Mutating an antibody Fv against a Jannaschia peptidoglycan binding domain-containing protein

The starting design was an Fv modelled against a peptidoglycan binding domain-containing protein from Jannaschia, possibly a single domain of it. All structures and binding effects here are computed predictions, not laboratory findings.

Target: MRRGLIALACVASPALAQDQVPPPDYFVTSAMETSTAQILAVNCATISINPGAMSRASEIVLDQLEQDGFTPENLVTRMADPSDAIGALQDAFLSKHGLADGATEDLVCAAAAREIEEGTGIGALLLEVGE

Starting Fv: VH: QVQLQESGPGLVAPSQSLSITCTVSGFFHTILEVNWVRQPPGKGLEWLGMILDIRIKAYNSALKSRLSISKDNSKSQVFLKMNSLHTDDTARYYCARADIFFGDYWGQGTTVTVSS VL: DIVLTQSPASLSASVGETVTITCRASGNRLEGLAWYQQKQGKSPQLLVYYGKYLFDGVPSRFSGSGSGTQYSLKINSLQPDDFGSYYCQHRRRPRTFGGGTKLEIK

Heavy and light chain residues carry H: and L:, numbered sequentially along each chain; unprefixed residues are the target's. The heavy loops sat mostly on helices, with H:Phe27 against Leu75 and Val76, H:Leu52 against Ile39, and H:Phe101 against Thr34 and Ser58. On the light side, L:Glu31 hydrogen-bonded to Ser48 and the Ile49 backbone, and L:Arg92 to the backbone of Ala41, Cys44 and Ile47.

The first candidate combined H:Thr30 to Tyr, H:Phe102 to Tyr, H:Gly103 to Leu and L:Arg95 to Lys, and was predicted to be very damaging. No reliable pose emerged. H:Phe102 had rested on Ala31 and L:Arg95 on Val42, while the others barely reached the target. Three side chains grew, so crowding is possible.

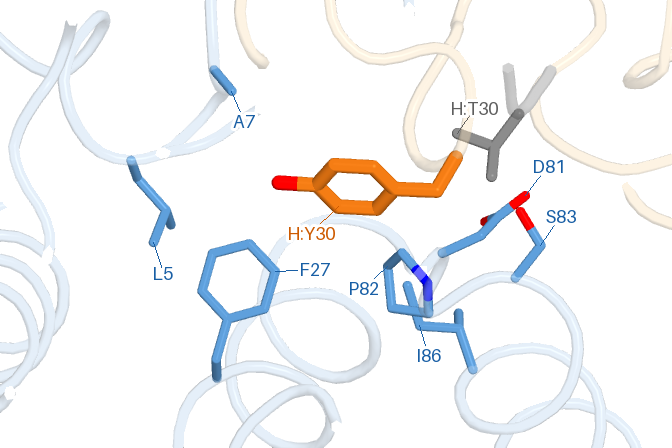
H:Thr30 to Tyr near Pro82, Ser83 and Ile86, with the old side chain gray, the new one orange and target residues blue. Each close-up shows one of several predicted models, with close polar atoms joined by dashes; the text counts only contacts that most of the models share.

H:Asp99 to Glu, H:Tyr105 to Arg, L:Glu31 to Val and L:Arg93 to Gly together came out behind in the prediction. L:Val31, in CDR-L1, replaced glutamate's hydrogen bonds with no lasting contact. L:Gly93 gained a backbone hydrogen bond to Val42, but the pose moved and L:Arg92 lost its bond to Ala41. Those losses may have outweighed the gain.

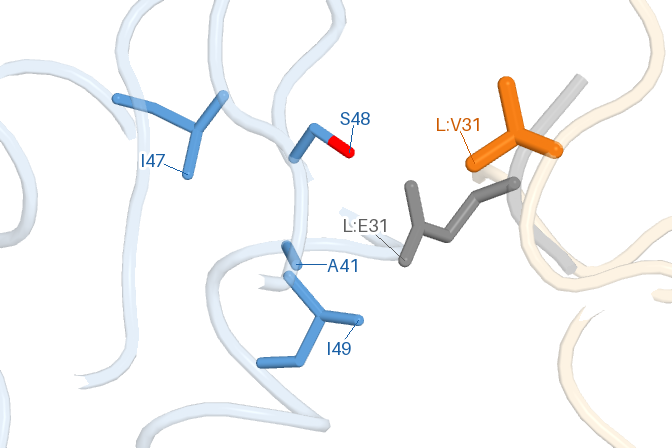
L:Glu31 to Val beside Ala41, Ser48 and Ile49.

Next, H:Phe101 to Asp, H:Phe102 to Ala and L:Glu31 to Gly were predicted to impair binding severely. The model could not place this Fv with confidence. Both CDR-H3 rings had lain against helices, and removing them along with glutamate's hydrogen bonds plausibly left too little to hold it.

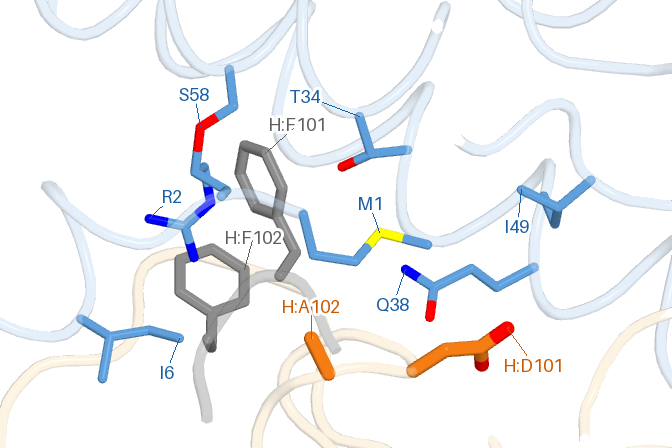
H:Phe101 to Asp and H:Phe102 to Ala, overlaid on the earlier pose near Thr34, Gln38 and Ser58.

A candidate with H:Phe101 to Tyr, L:Glu31 to Leu, L:Tyr49 to Leu and L:Asp56 to Glu was predicted to be harmless, though no better. H:Tyr101 stayed on Ser58 and hydrogen-bonded to Ser30. L:Leu31 traded polar bonds for packing on Ala41, Val42, Ser48 and Ile49, perhaps an even exchange. The other two positions lost only faint contacts. The starting design remained the current lead.

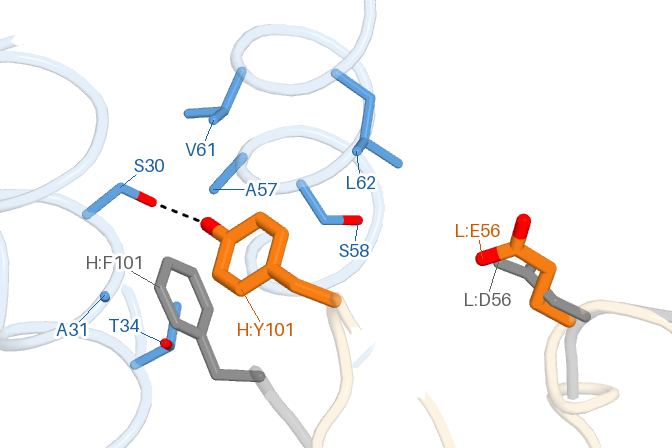
H:Phe101 to Tyr and L:Asp56 to Glu, with the old binder overlaid on the new pose and Ser30, Thr34 and Ser58 drawn.

H:Thr30 to Ser, H:Ala58 to His, L:Arg92 to Lys and L:Arg93 to Lys were jointly predicted to improve binding. In CDR-H1, serine hydrogen-bonded to Ser83, which threonine had only grazed. In CDR-H2, histidine reached Asn43, beyond alanine's range. L:Lys92 preserved arginine's backbone bonds, and a shift in pose brought H:Phe28 onto Val76 and Asp81. The new polar contacts probably helped, although no mutation was isolated. All four passed into the current lead.

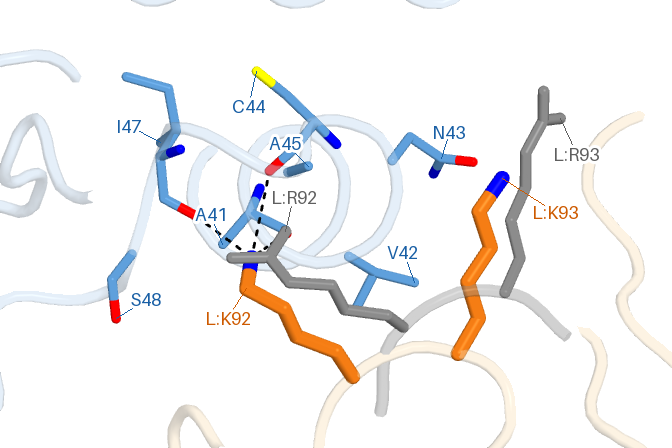
L:Arg92 to Lys and L:Arg93 to Lys beside Ala41, Val42, Cys44 and Ile47.

On that background, H:Gly26 to Pro, H:Ile31 to Leu, H:Arg55 to Tyr and H:Phe101 to Ile were far inferior by the score. Position 101 moved from Met54 to Thr34 and Ser58. H:Leu31 met Ser83, but H:Phe28 left Asp81 to H:Phe27. Proline may have strained CDR-H1, though these exchanges hardly explain so large a drop.

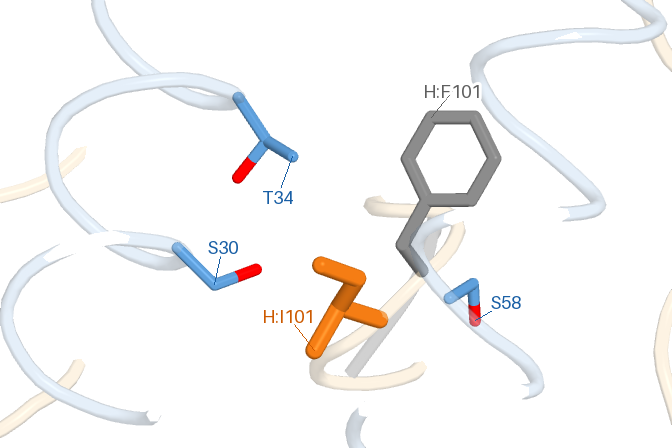
H:Phe101 to Ile near Ser30, Thr34 and Ser58, with the old binder overlaid on the new pose.

H:Gly26 to Ala, H:Ser30 to Thr, L:Glu31 to Lys and L:Arg95 to Tyr were predicted to be harmful as a set. Threonine again only brushed Ser83, and H:Phe28 came away from Val76, Met79 and Asp81. L:Lys31 gained Val129, L:Tyr95 settled on Val42 and H:Arg55 formed a salt bridge with Asp101, apparently too little to offset the loosened CDR-H1.

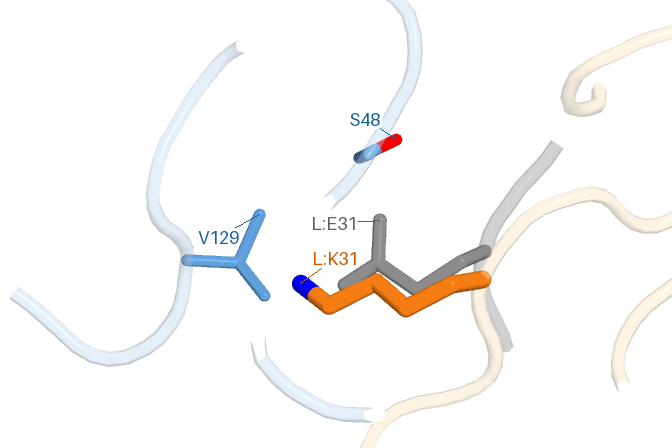
L:Glu31 to Lys beside Ser48 and Val129.

The combination of H:Asp53 to Asn, H:Ile56 to Phe and L:Leu30 to Arg came out ahead in the prediction. Isoleucine had only skimmed Ile39 and Asn43, whereas the larger ring lay against both and Ala103. Leucine had made no lasting contact, but the longer arginine reached Val129 and hydrogen-bonded to the Glu131 backbone. H:Asn53 lightly met Ile39 and Gln90. Extra reach seems a likely explanation, and all three joined the current lead.

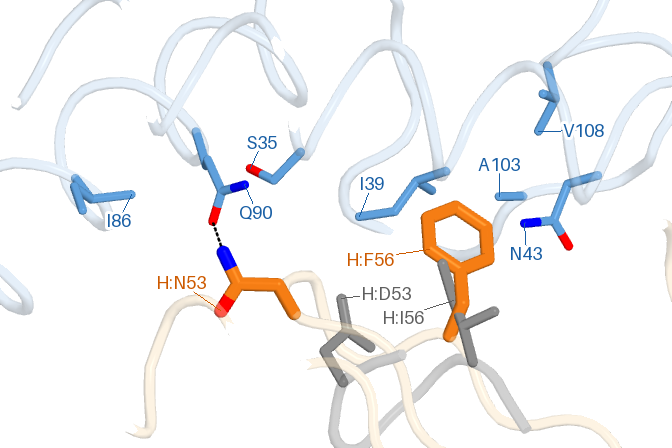
H:Ile56 to Phe and H:Asp53 to Asn near Ile39, Asn43, Gln90 and Ala103.

With H:Glu33 to Gly, H:Arg55 to Gly and H:Ile100 to Gln, the prediction fell far behind and gave no trustworthy pose. The contacts do not explain this: H:Glu33 had grazed Gln38, H:Arg55 had grazed Ala100, and H:Ile100 no longer held the target. The glycines may have made the loops too flexible.

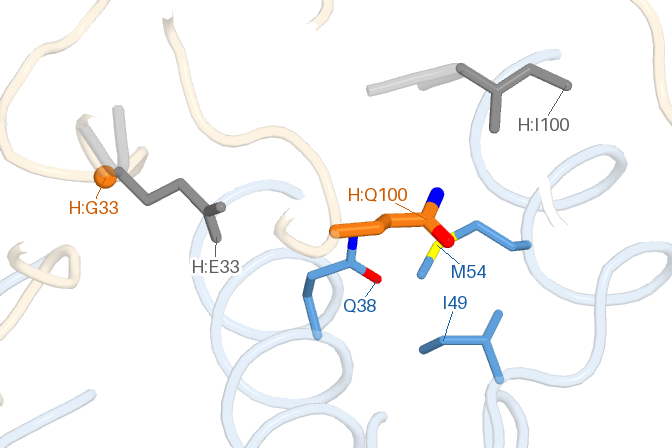
H:Ile100 to Gln and H:Glu33 to Gly, overlaid on the earlier pose near Gln38, Ile49 and Met54.

Another candidate, carrying H:His58 to Asn, L:Glu31 to His and L:Arg91 to Tyr, was inferior by the score. Asparagine kept the Asn43 hydrogen bond, while L:His31 bonded to the Ala45 backbone and L:Tyr91 to Gln38, both from previously marginal positions. However, the pose moved and H:Phe102 lost Thr34, which may have cost more than the new bonds returned.

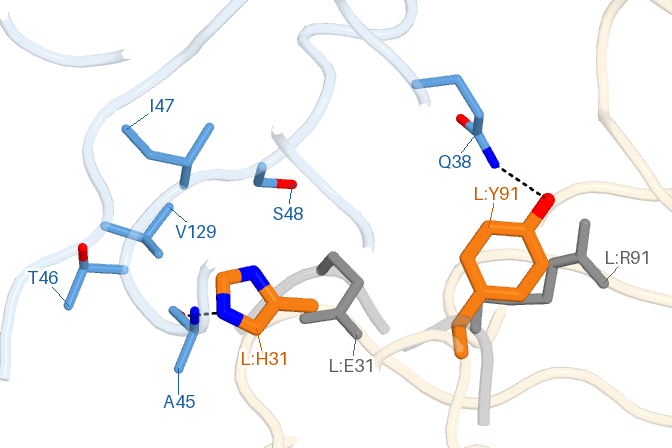
L:Glu31 to His and L:Arg91 to Tyr near Gln38, Ala45, Ser48 and Val129.

H:Ile54 to Leu, H:Phe102 to Val, L:Arg91 to Lys and L:Lys92 to Arg were predicted to impair binding. Leucine found Ile39, Gln90, Phe93 and Leu94, but the smaller valine lost Thr34, and H:Phe27 slid off Leu75. L:Arg92 kept the backbone bonds without lysine's packing on Ala41 and Ala45. Lost packing is a plausible cause.

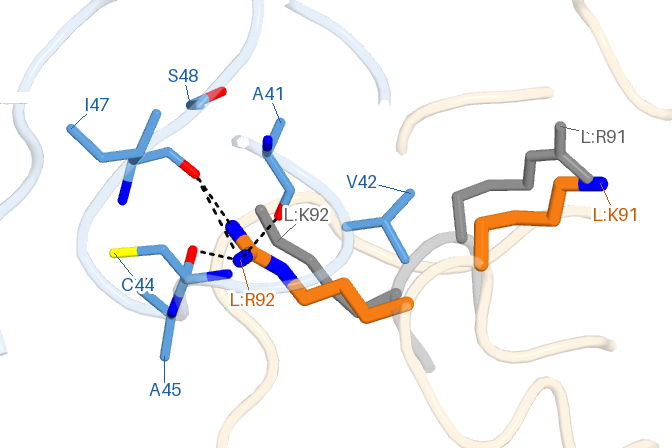
L:Lys92 to Arg and L:Arg91 to Lys beside Ala41, Val42, Cys44 and Ile47.

Then came H:Ile31 to Arg, H:Phe56 to Ser and L:Arg91 to Gly, predicted to be highly damaging. No dependable pose was found. H:Ile31 had sat against Ala31 and Ile86, nonpolar neighbours that probably suit a charge poorly, and serine could scarcely cover the surface under H:Phe56.

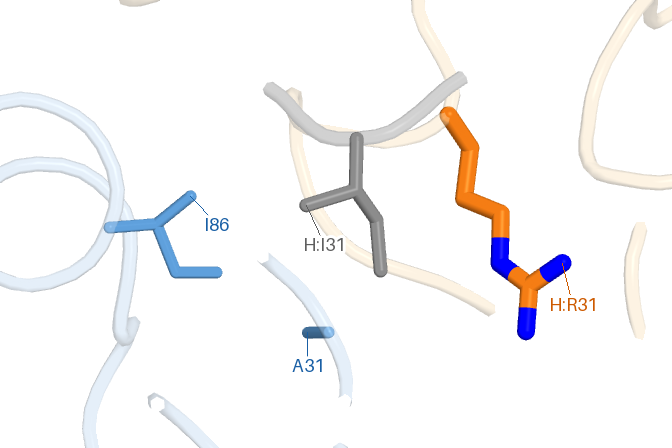
H:Ile31 to Arg, overlaid on the earlier pose beside Ala31 and Ile86.

H:Ile31 to Met, H:Phe56 to Tyr, H:His58 to Thr and L:Lys93 to Gln also came out far behind in the prediction. Methionine kept isoleucine's partners, and glutamine kept the backbone bond to Val42. Tyrosine hydrogen-bonded to Asn43 but lost Ala103, while threonine lost histidine's bond to Asn43. The altered grip around Asn43 and a shifted pose may have contributed, but the size of the drop is unexplained.

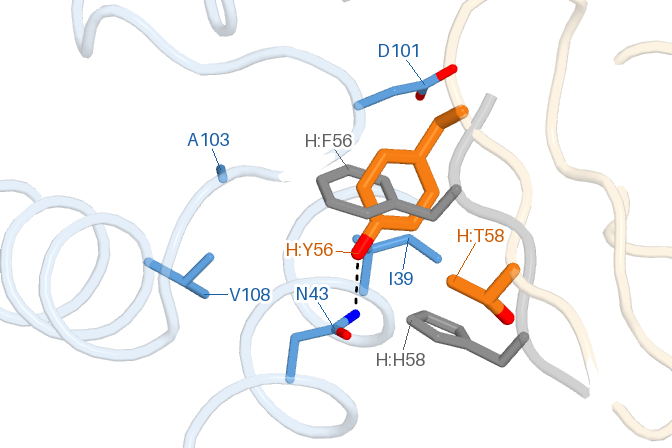
H:Phe56 to Tyr and H:His58 to Thr near Ile39, Asn43 and Ala103.

H:Ile54 to Trp, H:Phe101 to Trp and L:Glu31 to Gln were predicted to be tolerated, with no real change. H:Trp54 gained Thr36, Ile39, Phe93 and Leu94, and L:Gln31 rested on Ser48. Meanwhile H:Trp101 gave up Ile49, Met54 and Ser55, and H:Leu52 left Ile39. Gains and losses seemingly cancelled, and the current lead stayed.

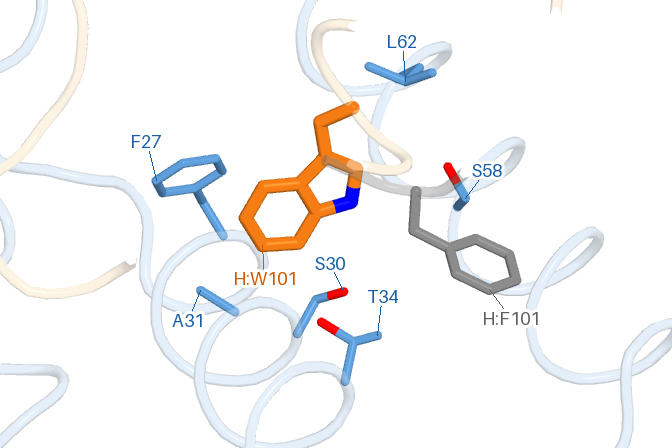
H:Phe101 to Trp near Thr34, Ser58 and Leu62, with the old binder overlaid on the new pose.

The best design was therefore the eighth candidate, carrying H:Ser30, H:Asn53, H:Phe56, H:His58, L:Arg30, L:Lys92 and L:Lys93. It was far superior to the start by the score, with moderate confidence in its predicted interface.

Final Fv: VH: QVQLQESGPGLVAPSQSLSITCTVSGFFHSILEVNWVRQPPGKGLEWLGMILNIRFKHYNSALKSRLSISKDNSKSQVFLKMNSLHTDDTARYYCARADIFFGDYWGQGTTVTVSS VL: DIVLTQSPASLSASVGETVTITCRASGNRREGLAWYQQKQGKSPQLLVYYGKYLFDGVPSRFSGSGSGTQYSLKINSLQPDDFGSYYCQHRKKPRTFGGGTKLEIK

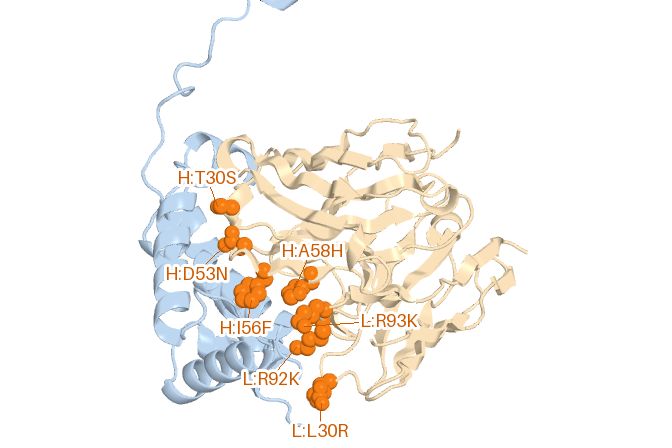
The whole final complex, with the target pale blue, the binder pale orange and side chains that differ from the start as orange spheres.

For this target, the predictions favor nonpolar side chains on the helices: H:Phe27 and H:Phe28 around Leu75 and Val76, H:Ile31 on Ala31 and Ile86, H:Leu52 and H:Phe56 on Ile39, H:Phe101 near Met54, and H:Phe102 on Thr34. L:Tyr50 and L:Tyr53 cover Pro51. Around these they favor hydrogen-bonding groups of suitable reach: a small serine at H:30 for Ser83, histidine at H:58 for Asn43, and long basic side chains at L:92 for the backbone around Cys44 and at L:30 for that of Glu131. Other aromatics at H:101 appeared in tolerated candidates, but bulk at H:54 brought no net gain.

Since mutations always came in groups, the warnings are inferences too. The predictions argue against shrinking the CDR-H3 rings or H:Phe56, placing a charge at H:31, replacing H:Gly26, adding glycines to the loops, or gaining peripheral contacts at the expense of existing aromatic packing.